User: The target is a PqqD family protein from Bacillales.

Target sequence: MKPSRDVFVQYRVINGIKYIMKNYKVFQLDEIGEMIWDSLDGETTLQQIAEKVANTYDVDVETVHNDVEVYIQELLEKKLIEVE

Starting nanobody sequence: EVQLVESGGGVVQPGRSLRLSCAASGFLFRGRFMHWVRQAPGKGLEWIGNILNPENINYNPSLKSLVTISRDDSTNTLYLQMNSLRAEDTAIYYCARPKPFDDYFDPDDFYWGKGTLVTVSS

Computed backbone of the complex, before any changes:
């Protein structure tokens, strides 16, 4: 799975707070969410995203793999990303 | 599995302070927004506030003079400090973690603890 950001989603930083926006809906990104969002380029696998998060927080990848999957699934449900 | 367990509730006299705790497990706690929400008897859910980190803490304007939210990422624990408690602060207090990408409060977009009852009574 190599998810990519939906082309109509805008990314903004306002007063140090990070947001994604689509169709007048605004979603605030937490730290993990920003890291995942930055990786959604259509070329990075779910496993590679999980490895990046694990490395950043100095935890085992298996600790965060399910969290990343849930995050991606929620982005899919909100139509903020696409997968092949 | 996401688990959130609140503690610290009980009966307190008006004017007193109380600190609630929420123990989190089953997910990477650091780097996630955590929320406190309460429900008074016969009322709807009232958002208290959230915290991402010490530089990003947000409060319900009606409550911000009465509460302080903090967290300890080394123990995966969220805290709610409440001061000058009144009878109307009687409620079940819930710890909650949002699902990502919700820009308005919807109970279905959260993982919830079981709640801890606070009763303010003389």
């Amino acid at each position: 799975m190599k998810p990519s950001r939906d082309v109509f989603v805008q990314y903004r930083v306002i007063n140090g707070i990070k947001y994604i926006m689509k169709n007048y809906k605004v979603f605030q990104l937490d730290e993990i969410g920003e890291m995942i969002w930055d990786s959604l380029d259509g070329e990075t696998t779910l496993q590679q995203i999980a490895e990046k998060v694990a490395n950043t927080y100095d935890v085992d990848v298996e600790t965060v793999h399910n969290d990343v999957e849930v995050y991606i699934q929620e982005l899919l449900e909100k139509k903020l990303i696409e997968v092949e | 599995e996401v688990q959130l367990v609140e503690s610290g509730g009980g009966v307190v006299q008006p004017g007193r302070s109380l600190r609630l705790s929420c123990a989190a497990s089953g997910f990477l706690f650091r780097g996630r927004f955590m929320h406190w929400v309460r429900q008074a008897p016969g009322k709807g859910l009232e958002w208290i506030g959230n915290i991402l980190n010490p530089e990003n803490i947000n409060y319900n304007p009606s409550l911000k003079s009465l509460v302080t939210i903090s967290r300890d990422d080394s123990t995966n624990t969220l805290y709610l400090q409440m001061n000058s408690l009144r009878a109307e602060d009687t409620a079940i207090y819930y710890c909650a973690r949002p699902k990502p990408f919700d820009d308005y409060f919807d109970p279905d977009d959260f993982y919830w603890g079981k709640g801890t009852l606070v009763t303010v009574s003389s």

All structures and binding effects here are computed, not measured.

In the first trial, changing binder phenylalanine 101 to valine, numbering sequentially along each chain, would impair recognition. True?

Expert: Not true; predicted recognition stays about the same. Phe101, in CDR3, rests against target Phe27, Leu29, Tyr71, Leu75 and Lys78. The smaller valine reaches only Phe27 and Lys78, suggesting that the ring is dispensable in this pose. The starting design remains the incumbent, the best so far.

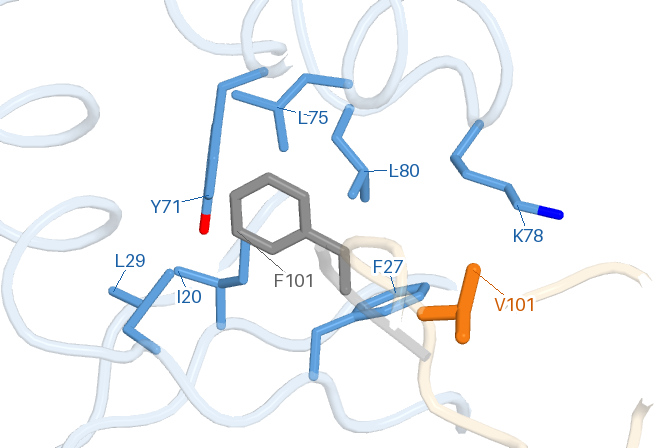
Phenylalanine 101 to valine near target Phe27, Tyr71 and Lys78, with the old side chain gray, the new one orange and target residues blue. Dashes in these pictures mark polar contacts in a single prediction; the description keeps to bonds found in a majority of the models.

User: Does binder phenylalanine 27 to lysine improve or worsen binding?

Expert: It greatly worsens predicted binding. This CDR1 phenylalanine only grazes target Asp67, yet the variant cannot be placed reliably. The contacts don't explain this; perhaps the ring supports its own loop.

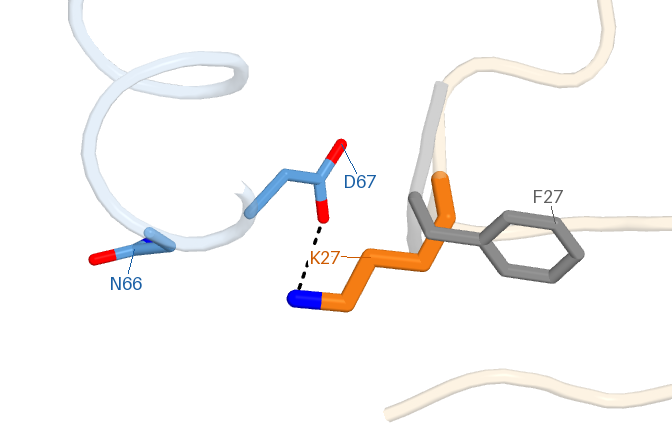
Binder phenylalanine 27 to lysine near target Asn66 and Asp67.

User: Is affinity lost or gained with proline 100 to aspartate, tyrosine 104 to leucine and tyrosine 111 to glycine?

Expert: Predicted affinity is gained, making this the incumbent. Binder position 100 keeps target Tyr71 but releases Glu74, Leu104 picks up target Phe27, and position 111 loses its faint touch on Glu74.

The pose also shifts: binder Arg97 forms a salt bridge with target Asp67, and Phe101 makes a backbone hydrogen bond with target Asp30, while binder Leu28 loses its bond to Asp67. No substitution can be credited alone.

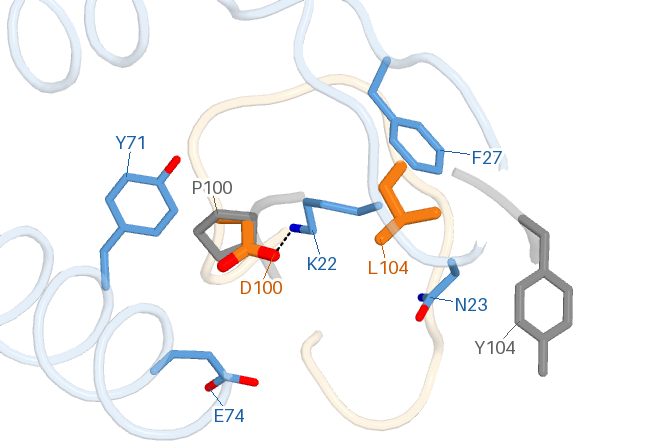
Proline 100 to aspartate and tyrosine 104 to leucine near target Phe27, Tyr71 and Glu74.

User: Does binding survive phenylalanine 101 to proline with aspartate 102 to glycine intact?

Expert: No, it is predicted to weaken sharply, with no dependable pose. In the incumbent, Phe101 lies against target Asp30, Ile32, Gly33, Ile36, Asp67 and Tyr71, and Asp102 against target Phe27 and Leu29. Disturbing either could be responsible.

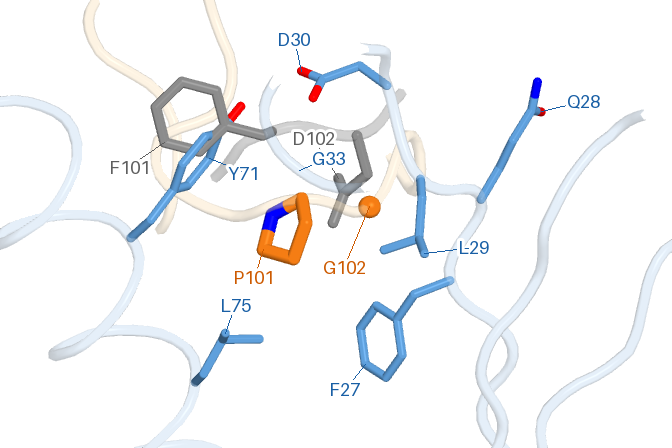
Phenylalanine 101 to proline and aspartate 102 to glycine near target Phe27, Asp30 and Tyr71.

User: Aspartate 102 to glycine alone would impair recognition. True?

Expert: True, predicted recognition is severely impaired, and the placement becomes uncertain. Glycine has no side chain to lay against target Phe27 and Leu29, and may loosen this loop conformation.

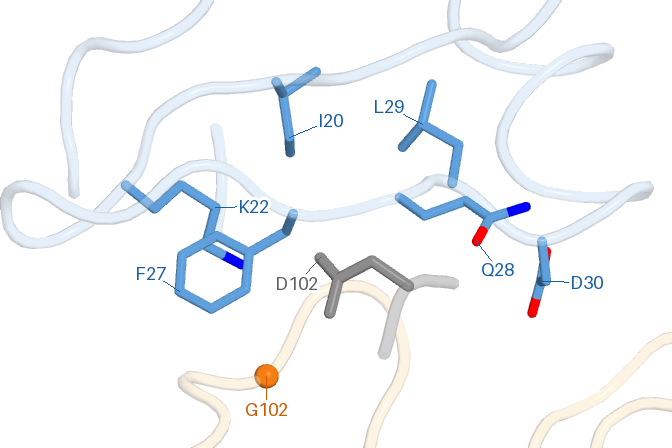
Aspartate 102 to glycine, laid onto the incumbent's pose, near target Phe27 and Leu29.

User: Can you tell me whether phenylalanine 101 to valine improves or worsens binding on this incumbent?

Expert: It worsens modelled binding greatly, leaving no convincing pose. Valine was tolerated at the start, but the ring has since moved against target Ile32, Gly33 and Ile36, where a short branched side chain probably cannot replace it.

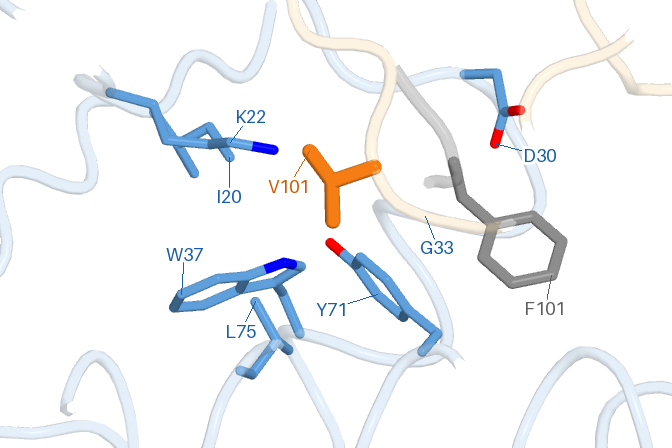
Phenylalanine 101 to valine, laid onto the incumbent's pose, near target Asp30, Gly33 and Tyr71.

User: Does glycine 26 to serine with glycine 31 to arginine lose or gain affinity?

Expert: It loses much of its predicted affinity. Binder Gly26 brushes target Thr63, and Gly31 skims target Asp30, Glu31, Ile32 and Tyr57. The variant has no reliable placement. Arginine may crowd that surface, but its effect is not isolated.

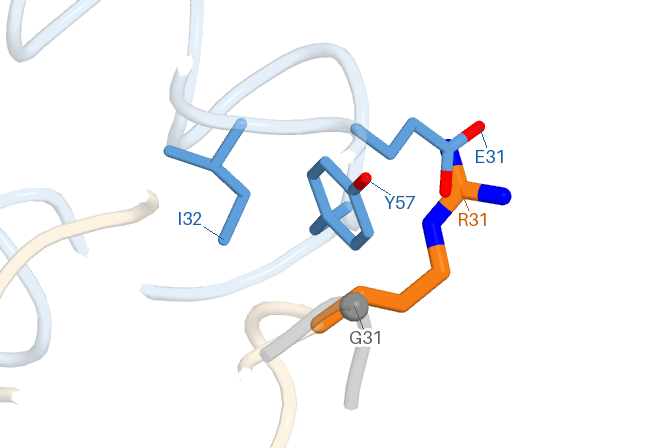
Glycine 31 to arginine, laid onto the incumbent's pose, near target Glu31, Ile32 and Tyr57.

User: Does binding survive aspartate 109 to arginine intact?

Expert: No, computed binding weakens drastically. Binder Asp109 sits near the like-charged target Glu74 but forms a salt bridge with Lys78. Arginine could be repelled by that lysine or be too bulky, though no trustworthy pose emerges to show either.

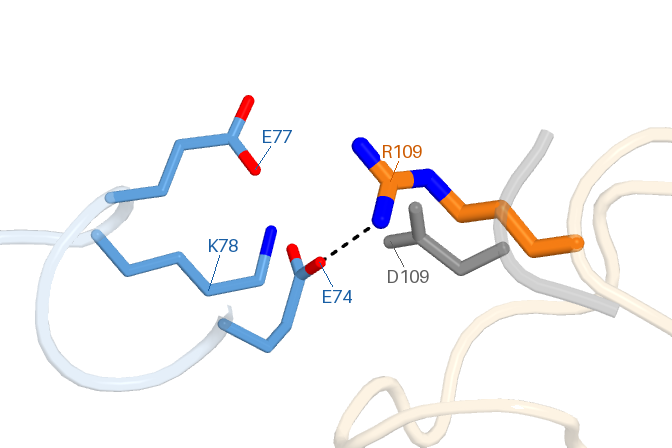
Aspartate 109 to arginine near target Glu74, Glu77 and Lys78.

User: Phenylalanine 101 to proline alone would impair recognition. True?

Expert: True, predicted recognition falls steeply, and the pose is unresolved. Proline lacks both the aromatic ring and a backbone amide hydrogen, so it may forfeit the packing around target Ile32 and the backbone bond with Asp30.

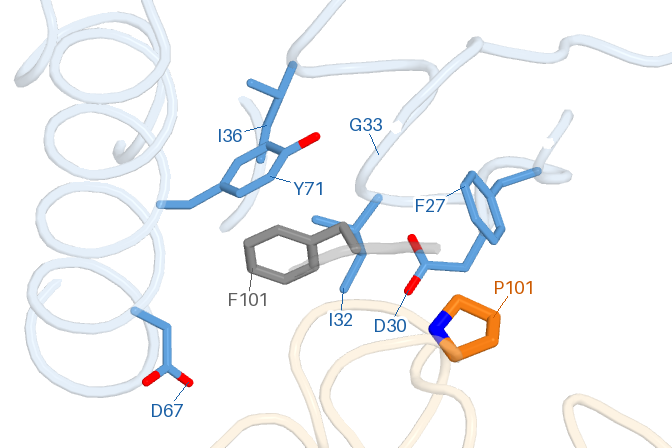
Phenylalanine 101 to proline, laid onto the incumbent's pose, near target Asp30, Ile32 and Ile36.

User: Does phenylalanine 101 to alanine improve or worsen binding?

Expert: It worsens predicted binding greatly, again without a settled pose. A methyl group presumably cannot fill the ring's space among target Ile32, Ile36 and Tyr71, consistent with valine and proline on this incumbent.

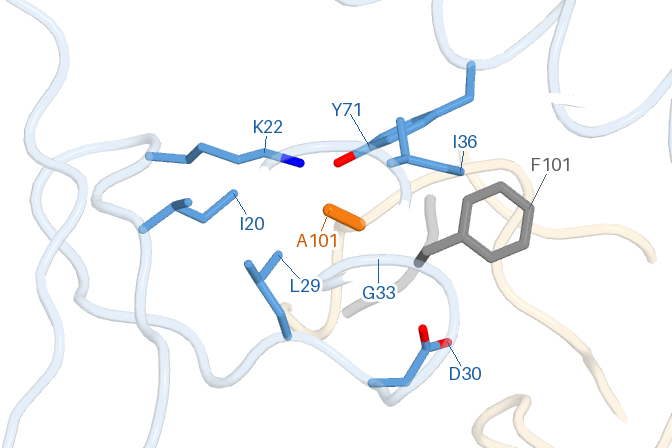
Phenylalanine 101 to alanine, laid onto the incumbent's pose, near target Gly33, Ile36 and Tyr71.

User: Is affinity lost or gained with aspartate 100 to isoleucine plus phenylalanine 101 to tyrosine?

Expert: Predicted affinity is lost. Where Asp100 meets only target Tyr71, Ile100 also covers Phe27, Glu74, Leu75 and Lys78. However, Tyr101 leaves the phenylalanine's site and merely skims target Val26, Phe27 and Gln28, while binder Asp103 loses its hydrogen bonds to Gln28. These losses apparently outweigh the added packing.

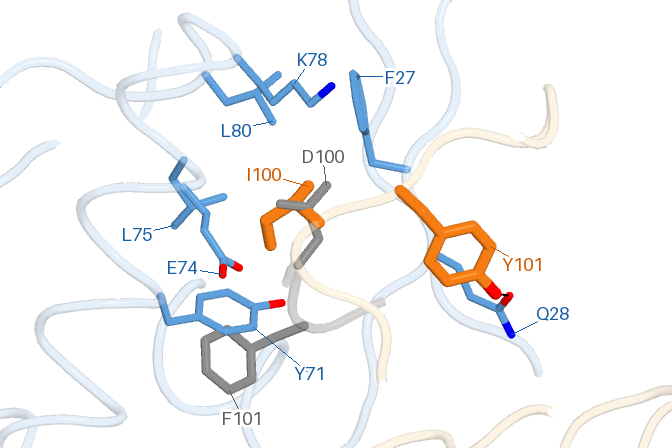
Aspartate 100 to isoleucine and phenylalanine 101 to tyrosine, with the old binder laid onto the new pose, near target Phe27, Gln28 and Tyr71.

User: Does binding survive aspartate 102 to glycine with aspartate 109 to serine intact?

Expert: No, it is expected to weaken severely, and no clear pose remains. The binder loses the side chains that meet target Phe27 and Leu29 and pair with Lys78. Gly102 was damaging alone, so this says little about serine.

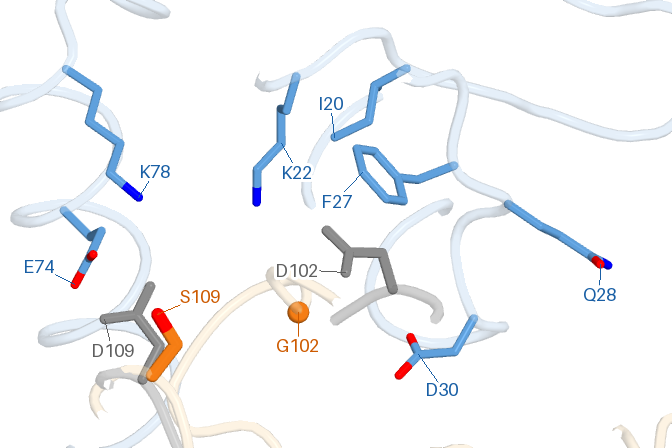
Aspartate 102 to glycine and aspartate 109 to serine, laid onto the incumbent's pose, near target Phe27, Glu74 and Lys78.

User: Aspartate 100 to glycine with phenylalanine 101 to proline would impair recognition. True?

Expert: Not true; predicted recognition improves, and this becomes the incumbent. Gly100 only brushes target Tyr71 and Glu74, while Pro101 trades the phenylalanine's site for the hydrophobic patch of target Phe27, Tyr71 and Leu75. Binder Leu28 and Gly31 regain backbone bonds to target Asp67 and Ile32, although binder Arg32 loses its salt bridge to Asp67 and Asp102 loses its packing.

Proline fared badly beside Asp100, so glycine plausibly gives the loop the freedom to seat it.

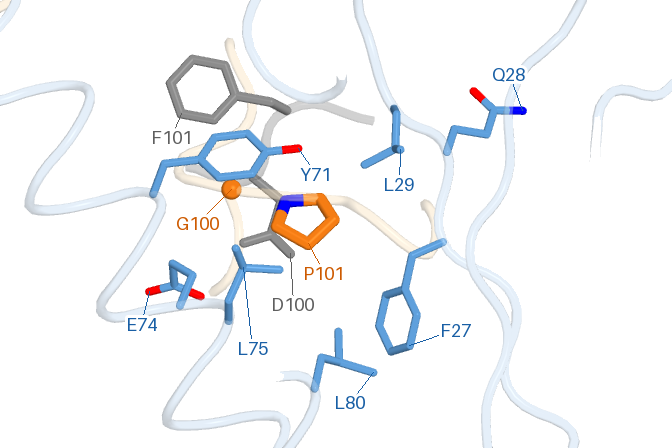
Aspartate 100 to glycine and phenylalanine 101 to proline, with the old binder laid onto the new pose, near target Phe27, Tyr71 and Leu75.

User: On this incumbent, does aspartate 102 to glycine improve or worsen binding?

Expert: It improves modelled binding and is carried forward. Asp102 makes a backbone bond with target Gln28, whereas Gly102 only grazes Phe27 and Gln28, so the contacts don't explain the gain. The earlier penalty may have vanished because the aspartate had already lost its packing role.

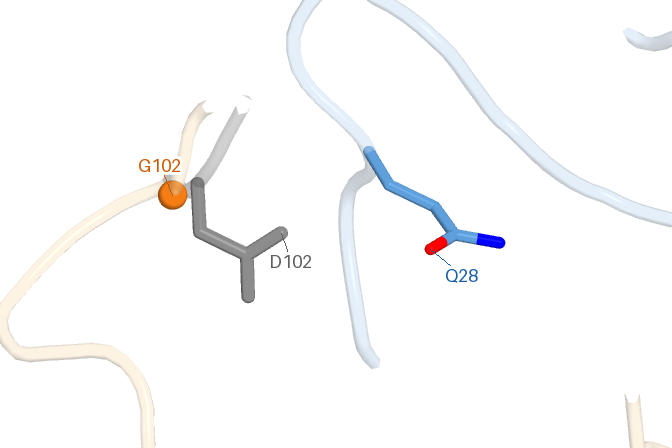
Aspartate 102 to glycine near target Gln28.

User: Does phenylalanine 33 to isoleucine lose or gain affinity?

Expert: Neither, by prediction, so the incumbent stays. Isoleucine gives up the ring's contacts with target Gln28 and Leu29 but keeps the packing and backbone hydrogen bond with Asp30, which may matter more.

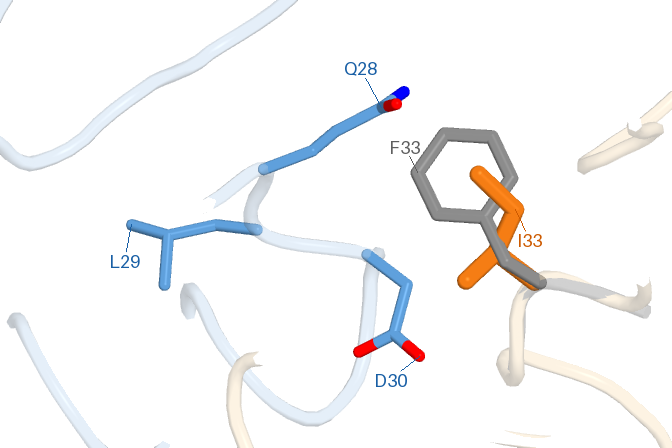
Phenylalanine 33 to isoleucine near target Gln28, Leu29 and Asp30.

User: Does binding survive binder phenylalanine 27 to methionine with glycine 100 to glutamine intact?

Expert: No, predicted binding weakens greatly, without a credible pose. Binder Phe27 lightly touches target Asp67, as Gly100 does Tyr71 and Glu74. Such faint contacts suggest an effect on loop shape, from either substitution or both.

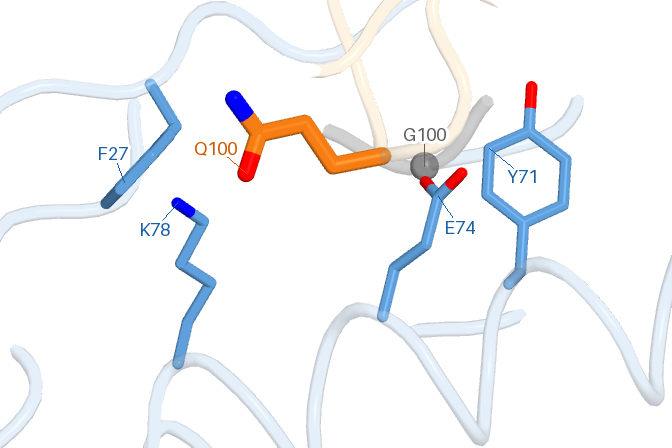
Glycine 100 to glutamine near target Phe27, Tyr71 and Glu74.

User: Is affinity lost or gained with aspartate 109 to serine alone?

Expert: Predicted affinity is gained, giving a new incumbent. Serine surrenders the salt bridge to target Lys78 but removes a negative charge beside Glu74. Binder Asp103 and Asp106 now pair with Lys78, and Lys99 settles against target Val70. Small, neutral serine probably relieves repulsion without the bulk or positive charge of the earlier arginine.

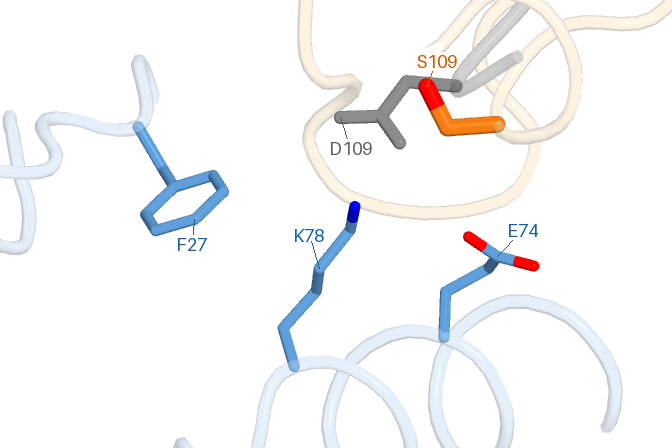
Aspartate 109 to serine near target Glu74 and Lys78.

User: Glycine 31 to glutamate with proline 101 to glutamate would impair recognition. True?

Expert: True, predicted recognition is heavily impaired. Binder Glu31 keeps the backbone bonds and adds packing, but brings its charge close to the target's own Glu31. Glu101 retains target Phe27 while losing Tyr71 and Leu75, and binder Leu28 loses target Ile32. Both repulsion and a charge on the hydrophobic patch may contribute.

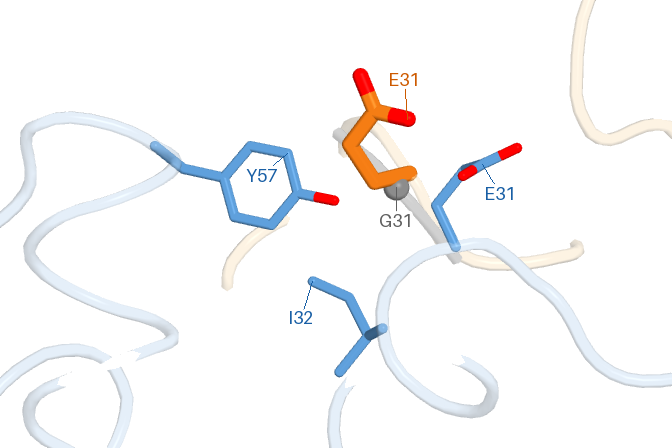
Binder glycine 31 to glutamate near target Glu31, Ile32 and Tyr57.

User: Which design is best overall, and what does this target want?

Expert: The best carries proline 100 to glycine, phenylalanine 101 to proline, aspartate 102 to glycine, tyrosine 104 to leucine, aspartate 109 to serine and tyrosine 111 to glycine. It is predicted to bind far better than the start, with a confidently modelled interface.

Final sequence: EVQLVESGGGVVQPGRSLRLSCAASGFLFRGRFMHWVRQAPGKGLEWIGNILNPENINYNPSLKSLVTISRDDSTNTLYLQMNSLRAEDTAIYYCARPKGPGDLFDPDSFGWGKGTLVTVSS

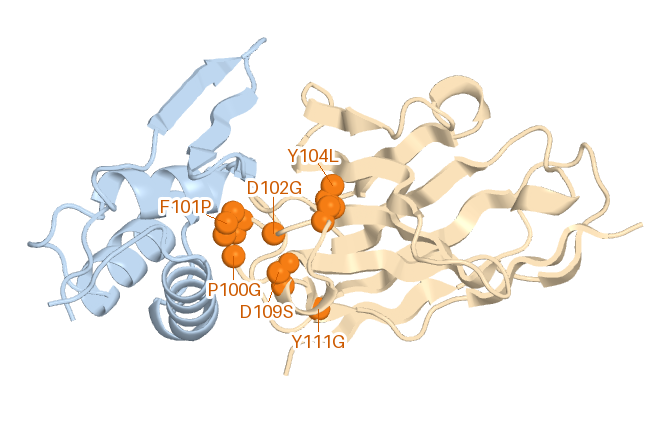
The final complex, with the target pale blue, the binder pale orange and side chains that differ from the start as orange spheres.

In CDR1, the predictions favor hydrophobic Leu28 against target Ile32, Tyr57 and Val64, and compact Gly31 bonding to the backbone of target Glu31 and Ile32. Binder Arg30 meets target Tyr57, Arg32 pairs with target Asp30, and position 33 accepts phenylalanine or isoleucine. In CDR2, Asn50 bonds to target Gln28 and Leu52 covers Asp30 and Glu31.

In CDR3, they favor nonpolar Pro101, flanked by glycines, on target Phe27, Tyr71 and Leu75. Acidic Asp103 and Asp106 engage target Lys78, while Lys99 and neutral Ser109 lie by target Glu74.

They argue against lysine at binder position 27 and arginine at 109 and, less certainly because the substitutions came in pairs, against large charged residues at 31, glutamine at 100 and glutamate at 101. Preferences at 101 and 102 depend on their neighbors and the pose, so positions 100 to 102 are best chosen together.